# Mutating a minibinder against an FKBP-type isomerase

The target is an FKBP-type peptidyl-prolyl cis-trans isomerase from Marinagarivorans algicola, possibly just one domain of it.

Target sequence: MTTHQYLLTLFGLIALTGCVSHPIANPTHQNQDAKTNLAFAEQYLAGVKLQPGTQVTDSGLAYRVLKTGYGCKPTADSDITIYYQAQLADGMKVVDSSYLRGRPDTYPLNQMIAAWREALPMMAEGSSWELYVPPHLAYGSQGAGRAIPPNAAMAFRIELLKAGTCAMQFKRG

Starting binder, 83 residues: PSEEEELLRYFAELSPERQQATLAAMARLLRRLAEEAAEEDEDEDEEEARRRRRERIREAFRRYVEPPSEEDKRQVRRHLIGQ

Predicted structure:
């Protein structure tokens, strides 16, 4: 399919906006959207688990190692320094990226979403992983503003720069 | 350049895989909206119904097709931390 064909398809979608009567927005439609998103999330996770190299934990978190690291691993209480990219699974839209900001971020791991709290302690400094995350391990039924809908599955790419657990005393000597 | 021209340029620069995923997400939403419309009471004000449908479709474009706004990125980041 050419780029031109995609553009014509998008115009077709825009042109259809005013043709049909629309239901009143109410809690019932919000519940239906949440159910639809959850169904997609389940299908997405089932599909990625079939990909070669994908590993799955008991929580339902799936991941793939992109680059092996050999350094220290974070603990639950570590301050971690990472690059990351956050994508909606549905549509693959990048919704935030430290790479685009041009610098890594440092976070207290114990305050992060459940998927990161589980995955980061398994990552060695210098590694890069791609996470495939069911909604309950990410933003849940609440989502996040306009960017993350309820029950959104997420994909994260994480590059771990500093685990926060290497012995600092030896470095100062 | 118009908003539509800028959006089309943004979309054209996406990988083919992301283009296909974006269109699939929009198609699923449009089908859901058509199903919702088929379930609606015929007594509803036509202008109000049309306005609400436009709002839902614009929300879908913002979510799946348009690049994230700076506020969107801040909200995503805020909910990663400091819950």
């Amino acid at each position: 399919m050419t780029t031109h064909q995609y553009l014509l398809t998008l115009f077709g979608l825009i042109a259809l906006t005013g043709c049909v009567s629309h239901p009143i927005a109410n809690p019932t439609h919000q519940n239906q959207d949440a159910k639809t998103n959850l169904a997609f999330a389940e299908q997405y996770l089932a599909g990625v688990k079939l990909q070669p190299g994908t590993q799955v934990t008991d929580s339902g978190l799936a991941y793939r190692v992109l680059k092996t690291g050999y350094g220290c691993k974070p603990t639950a209480d570590s301050d971690i320094t990472i690059y990351y990219q956050a994508q909606l699974a549905d549509g693959m839209k990048v919704v935030d990226s430290s790479y685009l900001r041009g610098r890594p971020d440092t976070y207290p791991l114990n305050q992060m979403i459940a998927a990161w709290r589980e995955a980061l302690p398994m990552m060695a400094e210098g590694s890069s992983w791609e996470l495939y995350v069911p909604p309950h391990l990410a933003y849940g039924s609440q989502g996040a503003g306009r960017a993350i809908p309820p029950n959104a599955a997420m994909a994260f790419r994480i590059e771990l720069l500093k685990a926060g657990t290497c012995a600092m005393q030896f470095k100062r000597g | 350049p118009s908003e539509e021209e800028e959006l089309l340029r943004y979309f054209a620069e996406l990988s083919p895989e992301r283009q296909q995923a974006t269109l699939a997400a929009m198609a699923r939403l449009l089908r859901r909206l058509a199903e919702e419309a088929a379930e609606e009471d015929e007594d509803e004000d036509e202008e109000e119904a049309r306005r609400r449908r436009r709002e839902r479709i614009r929300e879908a474009f913002r979510r799946y097709v348009e690049p994230p706004s700076e506020e969107d990125k801040r909200q995503v980041r805020r909910h990663l931390i400091g819950q």

The site is broad. The target offers a greasy N-terminal helix (Y6, L7, L10, F11, I14), a more polar helix (H29, Q32, D33, N37, F40), a strand-and-loop stretch from L88 to D96, and a hydrophobic pocket lined by Y84, I113, W116, Y139 and F156. The binder spreads its first three helices over the first three regions and brings helix 4 to the pocket.

Every structure and outcome here is a prediction, with no binding measurement behind it. Each candidate is made from, and compared with, the baseline: the best design so far.

## Candidate 1: Y64→L, P68→A

With Y64→L and P68→A, the modelled interaction is about unchanged. Y64, on helix 3, rests against target L88, whereas leucine only grazes the nearby D90, G91 and K93. In the following loop, alanine keeps proline's contact with target V95 but loses K93. Neither ring seems essential here, and the starting design remains the baseline.

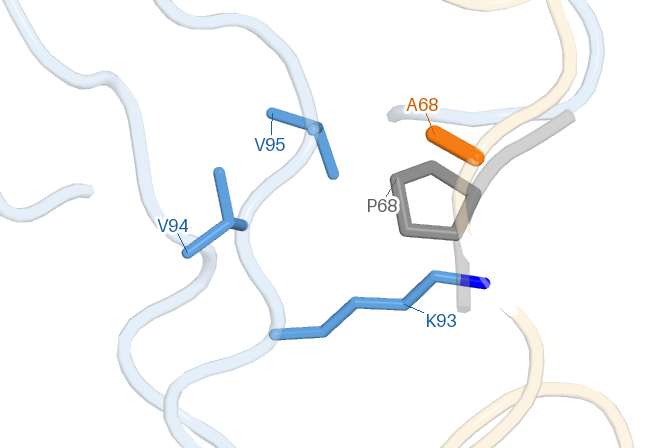
P68→A beside target K93, V94 and V95, with the old side chain gray, the new one orange and target residues blue. Dashes in these pictures mark polar contacts in a single prediction; a bond that most other predictions lack is treated as absent in the text.

## Candidate 2: L30→M, E46→L, P67→R, V76→A

The modelled interaction gets much weaker with L30→M, E46→L, P67→R and V76→A, and the binder can no longer be placed reliably. In the baseline, L30 meets target L13, while E46 and P67 make little or no contact. V76, on helix 4, nestles against target V95, D96 and I148. Trimming it could leave a gap, but these mutations cannot be judged separately.

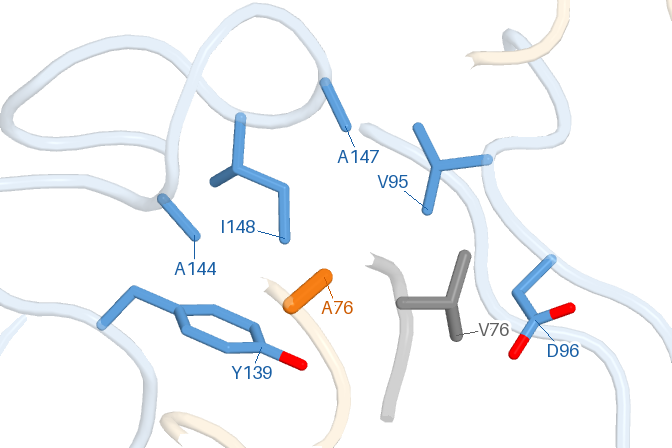
V76→A among target V95, D96, Y139 and I148.

## Candidate 3: R52→Q, I81→L

R52→Q and I81→L make the modelled interaction stronger. On helix 3, glutamine brushes target N26, where arginine had no lasting partner. Near the binder's C-terminus, leucine touches the same target residues as isoleucine, Y107 and M112, perhaps with a better fit. Binder R56 also gains a hydrogen bond to target H29. The contacts single out neither mutation, and both enter the baseline.

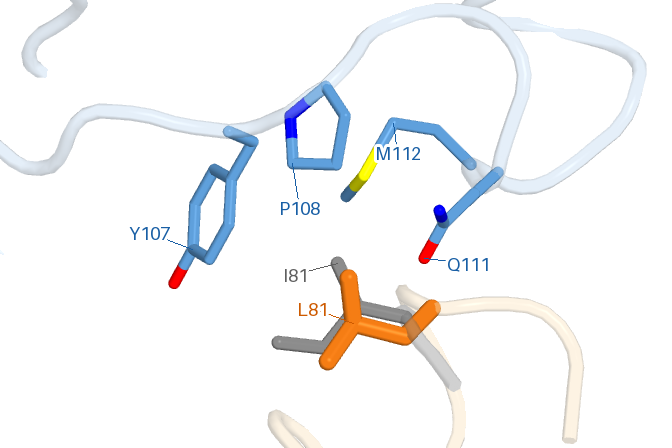
I81→L next to target Y107, P108, Q111 and M112.

## Candidate 4: E36→N, R63→M, D72→E, L81→Q

Combining E36→N, R63→M, D72→E and L81→Q gives a much weaker modelled interaction. That is despite a new hydrogen bond from N36 to target Q32 and a salt bridge from E72 to target R146. Methionine 63 keeps the backbone bond to target K93 but loses L88 and P149. Q81 still meets target Y107 and M112, where a polar amide may suit less well than leucine.

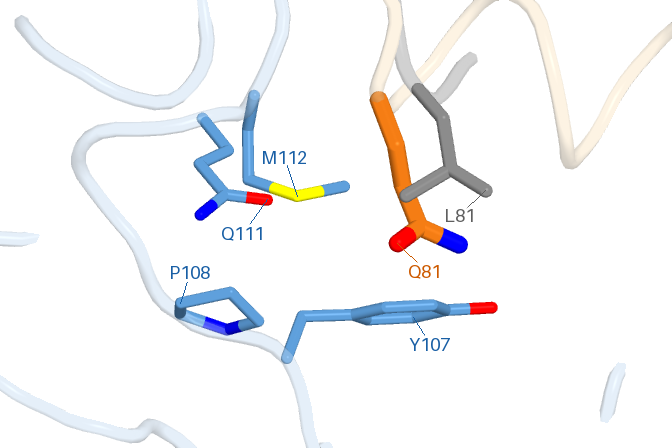
L81→Q beside target Y107 and M112.

## Candidate 5: L7→K, L8→T, R18→D, E66→Q

After L7→K, L8→T, R18→D and E66→Q, the modelled interaction is far weaker, with no trustworthy binding arrangement. The two helix 1 leucines had covered target L7, L10 and I14, a surface likely to disfavor polar replacements. R18 had hydrogen-bonded to the backbone of target M92, a role aspartate is poorly equipped for. E66 bonded to target K93 through its backbone.

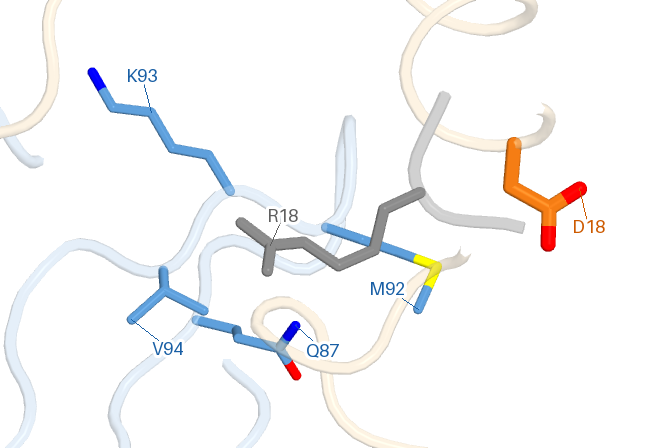
R18→D near target M92, K93 and V94, with the variant laid onto the earlier pose.

## Candidate 6: A25→R, A27→G, R50→E, R54→L

A25→R, A27→G, R50→E and R54→L strengthen the modelled interaction. On helix 2, A25 hardly reached the target. Arginine lies against target F40, hydrogen-bonds to N37 and forms a salt bridge with D90, using both its long stem and its charged tip. L54, on helix 3, settles against target T17, while positions 27 and 50 stay out of contact. R25 is a plausible contributor, though not isolated. All four mutations carry forward.

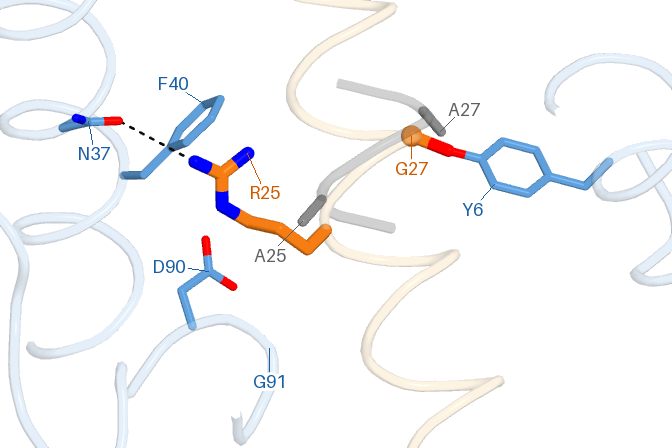
A25→R and A27→G, with target Y6, N37, F40 and D90.

## Candidate 7: L8→M, R25→H, E55→A, R62→E

The modelled interaction weakens sharply under L8→M, R25→H, E55→A and R62→E, leaving the binder's position uncertain. L8 had touched target F11, while E55 and R62 only skimmed the surface. Histidine is shorter than arginine and mostly neutral, so it probably cannot reproduce R25's links to target N37 and D90.

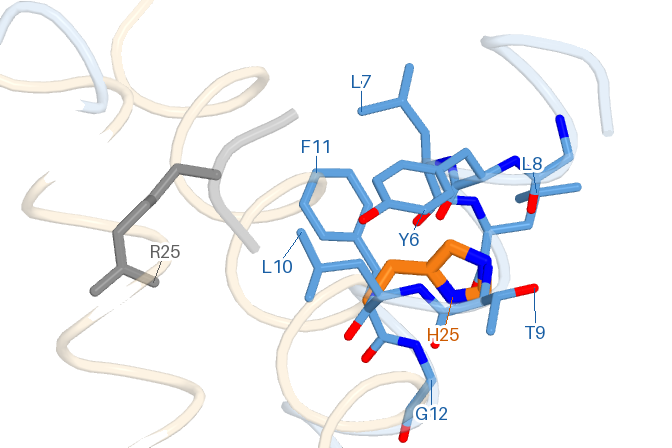
R25→H with target residues Q5 through G12, the variant laid onto the earlier pose.

## Candidate 8: E4→D, L80→I

E4→D and L80→I leave the modelled interaction much weaker. Position 4, on helix 1, still touches target I14. L80, on helix 4, occupies the pocket against target Y84, M112, I113, W116 and F156. Isoleucine retains Y84, W116 and the backbone hydrogen bond to I113, but loses the other packing. Branching closer to the backbone may fit this pocket poorly.

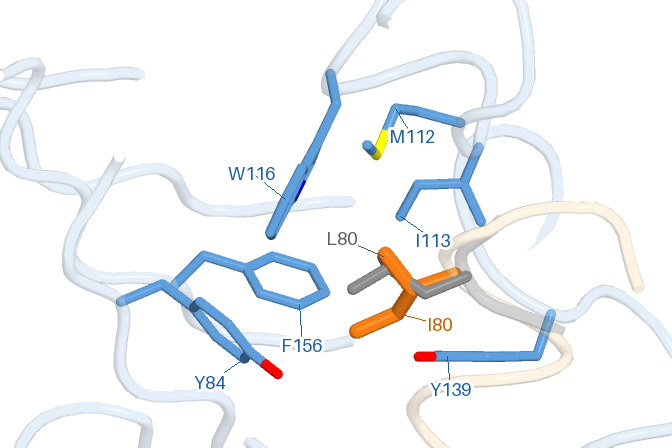
L80→I in the pocket of target Y84, I113, W116, Y139 and F156.

## Candidate 9: R56→L, E59→D

With R56→L and E59→D, both on helix 3, the modelled interaction gets weaker. R56 hydrogen-bonds to target Q32 and T36 and forms a salt bridge with D33. Leucine still leans on H29 and Q32 but cannot make those polar links, a likely cost. The shorter D59 is no longer close to the like-charged target D33, but also loses I24.

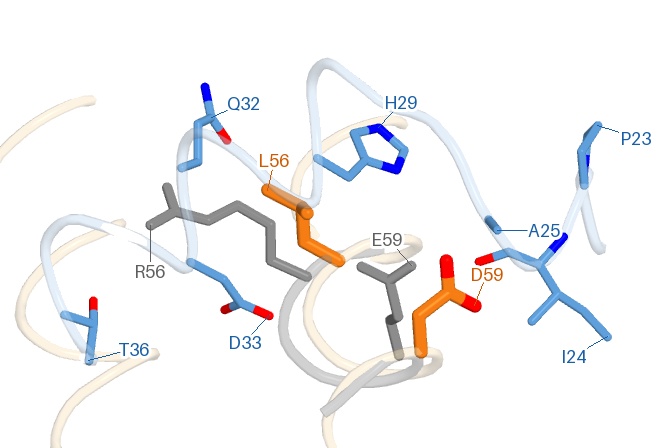
R56→L and E59→D near target I24, H29, Q32, D33 and T36.

## Candidate 10: R28→H, R56→H

R28→H and R56→H also weaken the modelled interaction. R28, on helix 2, lies against target F40 and pairs with D90; histidine holds neither. H56 touches target H29 and hydrogen-bonds to D33, but the salt bridge and the bonds to Q32 and T36 disappear. These acidic spots appear to prefer a long, positively charged partner.

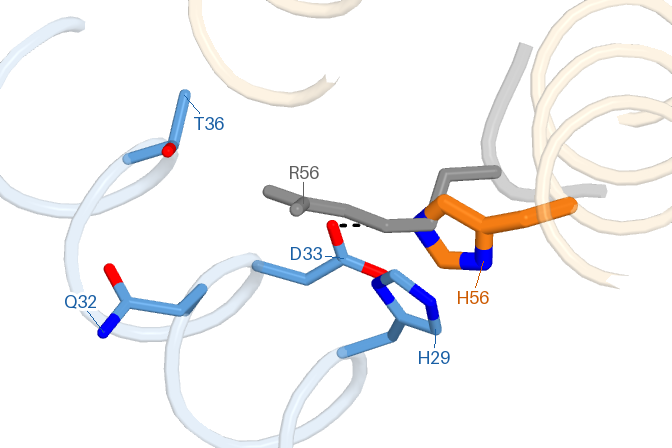
R56→H facing target H29, Q32, D33 and T36.

## Candidate 11: R25→A, V76→A

Pairing R25→A with V76→A produces a far weaker modelled interaction. A25 loses target N37 and F40 and merely grazes D90. A76 keeps its backbone hydrogen bond to target Y139 but no longer meets V95, D96 or I148. Earlier baselines managed with A25, while both candidates carrying A76 fall far behind, which hints that valine's bulk matters.

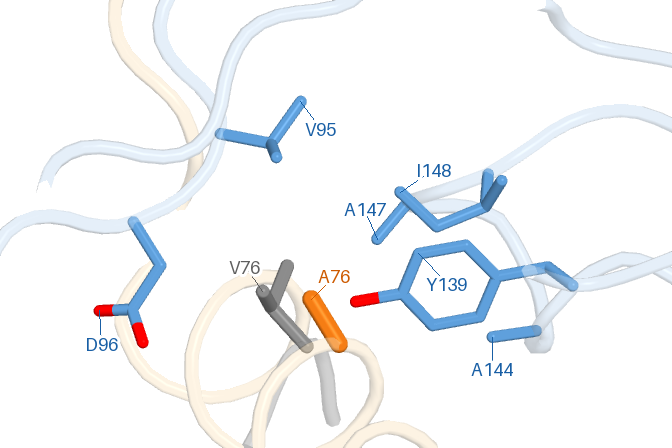
V76→A beside target V95, D96, Y139 and I148.

## Candidate 12: R32→Q, L80→A

The modelled interaction gets weaker with R32→Q and L80→A. On helix 2, Q32 keeps arginine's contact with target F40 but loses T36. Alanine 80 leaves the pocket's aromatic residues untouched, only brushing target Q111, M112 and I113. The drop is smaller than with isoleucine in candidate 8, so pocket filling alone cannot explain both results, and the accompanying mutations differ.

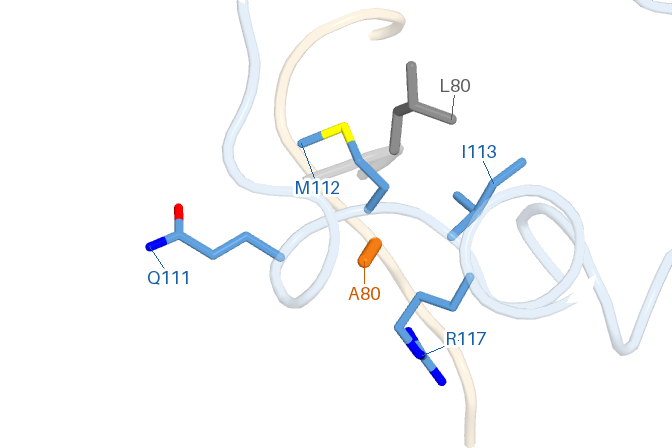
L80→A near target Q111, M112, I113 and R117, with the old binder laid onto the new pose.

## Candidate 13: M26→I, E36→L

M26→I and E36→L, both on helix 2, weaken the modelled interaction greatly, and no dependable complex emerges. M26 had rested on target L10, while E36 sat at the fringe of target Q32 and T36. Isoleucine may lack methionine's flexible reach, but the old contacts do not explain so large a drop.

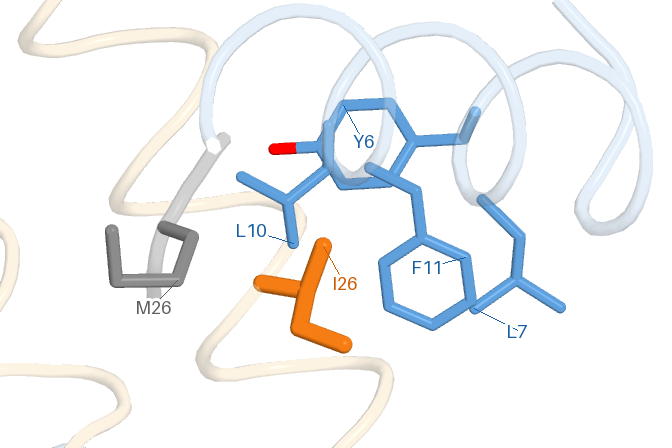
M26→I near target Y6, L7, L10 and F11, with the variant laid onto the earlier pose.

## Candidate 14: T22→S, E59→L

Under T22→S and E59→L, the modelled interaction becomes much weaker. S22 loses threonine's faint touch on target G91, and L59 loses glutamate's contact with target I24. The binder moves, breaking the hydrogen bonds from its R25 to target N37 and its R56 to target Q32. Removing the like charge near target D33 evidently does not make up for this.

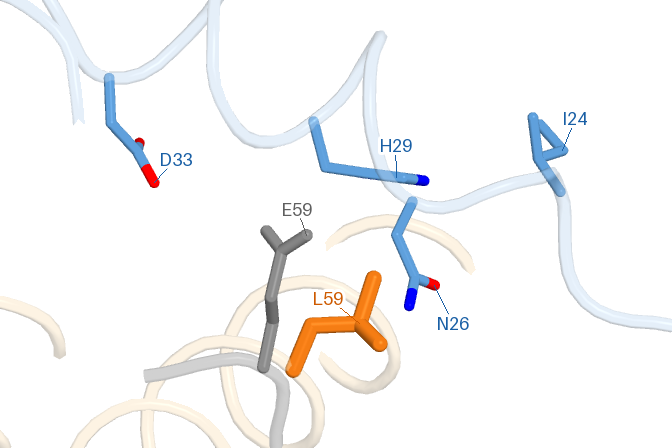
E59→L near target I24, N26, H29 and D33.

## Candidate 15: R25→I, D72→N

R25→I and D72→N bring a much weaker modelled interaction, with the binder's placement unresolved. Isoleucine cannot offer arginine's hydrogen bond to target N37 or its salt bridge with D90. D72, on helix 4, had touched target A147, and neutralizing it may contribute too.

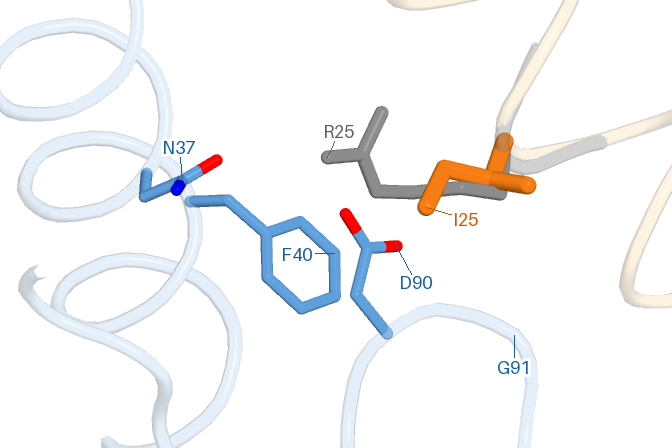
R25→I beside target N37, F40, D90 and G91.

## Candidate 16: L23→F, L30→Y, R32→K, R62→Y

The modelled interaction is far weaker with L23→F, L30→Y, R32→K and R62→Y, and no convincing arrangement is found. On helix 2, L23 had fitted against target Y6 and L7, and L30 against target L13. Aromatic rings may crowd that surface. R32 had met target T36 and F40 and R62 had skimmed R146, so the cause stays open.

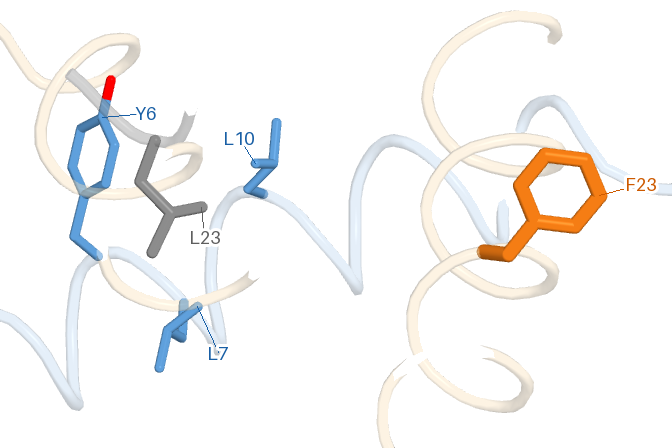
L23→F near target Y6, L7 and L10, with the variant laid onto the earlier pose.

## Candidate 17: E4→S, A21→N, Q52→L, L80→K

E4→S, A21→N, Q52→L and L80→K make the modelled interaction much weaker, and the complex is too uncertain to read. Lysine 80 would put a charge into the hydrophobic pocket, which is usually costly. Asparagine could also crowd the spot where A21 meets target G91 and M92. E4 had touched target I14, and Q52 made only glancing contacts.

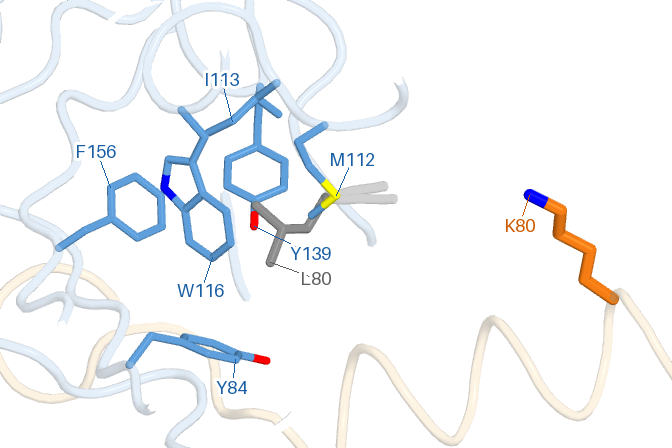
L80→K among target Y84, I113, W116, Y139 and F156, with the variant laid onto the earlier pose.

## Candidate 18: E3→L, L29→F

With E3→L and L29→F, the modelled interaction weakens considerably. Position 3 makes no lasting contact either way. L29, on helix 2, lay at the edge of target T36 and F40, but phenylalanine meets target I14 in a shifted complex. Binder E17 and R18 lose their links to target M92 and K93. The ring may encourage a different, poorer arrangement.

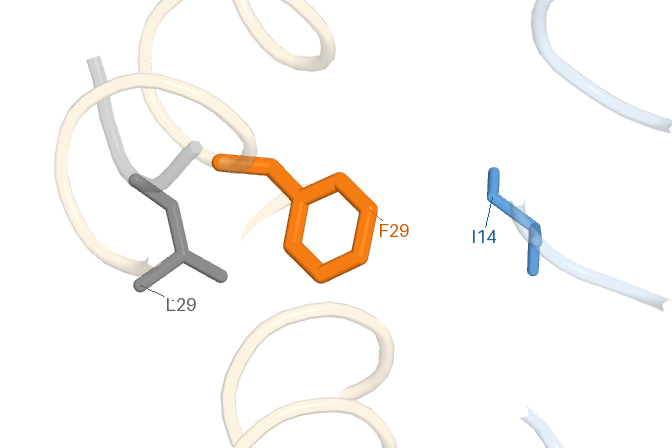
L29→F beside target I14, with the old binder laid onto the new pose.

## What this target wants

The best design is candidate 6, carrying A25→R, A27→G, R50→E, R52→Q, R54→L and I81→L. Its interface is predicted with confidence, and its modelled interaction is stronger than the starting design's.

Final binder: PSEEEELLRYFAELSPERQQATLARMGRLLRRLAEEAAEEDEDEDEEEAERQRLERIREAFRRYVEPPSEEDKRQVRRHLLGQ

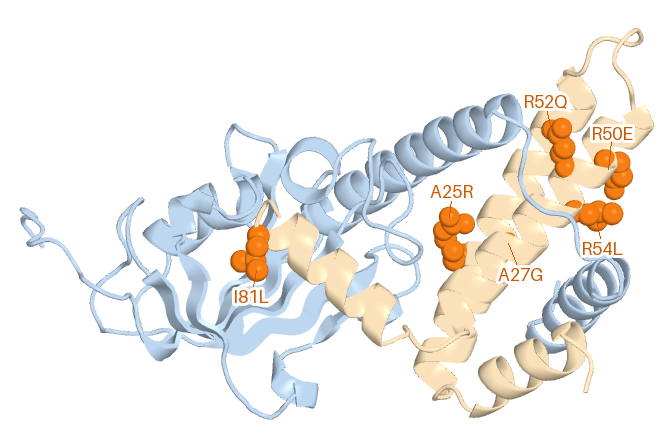
The final complex, with the target pale blue, the binder pale orange and side chains that differ from the start as orange spheres.

Every candidate changes several residues, so single-position preferences are inferences. On helix 4, the predictions favor snug aliphatic side chains: L80 in the target's aromatic pocket, V76 against target V95 and I148, and L81 against target Y107 and M112.

At the polar part of the site, they favor arginines: binder R25 and R28 at target D90 and F40, and R56 at target Q32, D33 and T36. The target's N-terminal helix is covered by hydrophobic binder residues, including L8, L23, M26, L30 and F61, while R18 and R63 hydrogen-bond to the target's backbone.

The predictions disfavor designs that shorten or neutralize those arginines, shrink V76, reshape or charge L80, or make the helix 1 leucines polar. They also argue against swapping helix 2's leucines for aromatic rings, and against trading established hydrophobic contacts for new polar ones.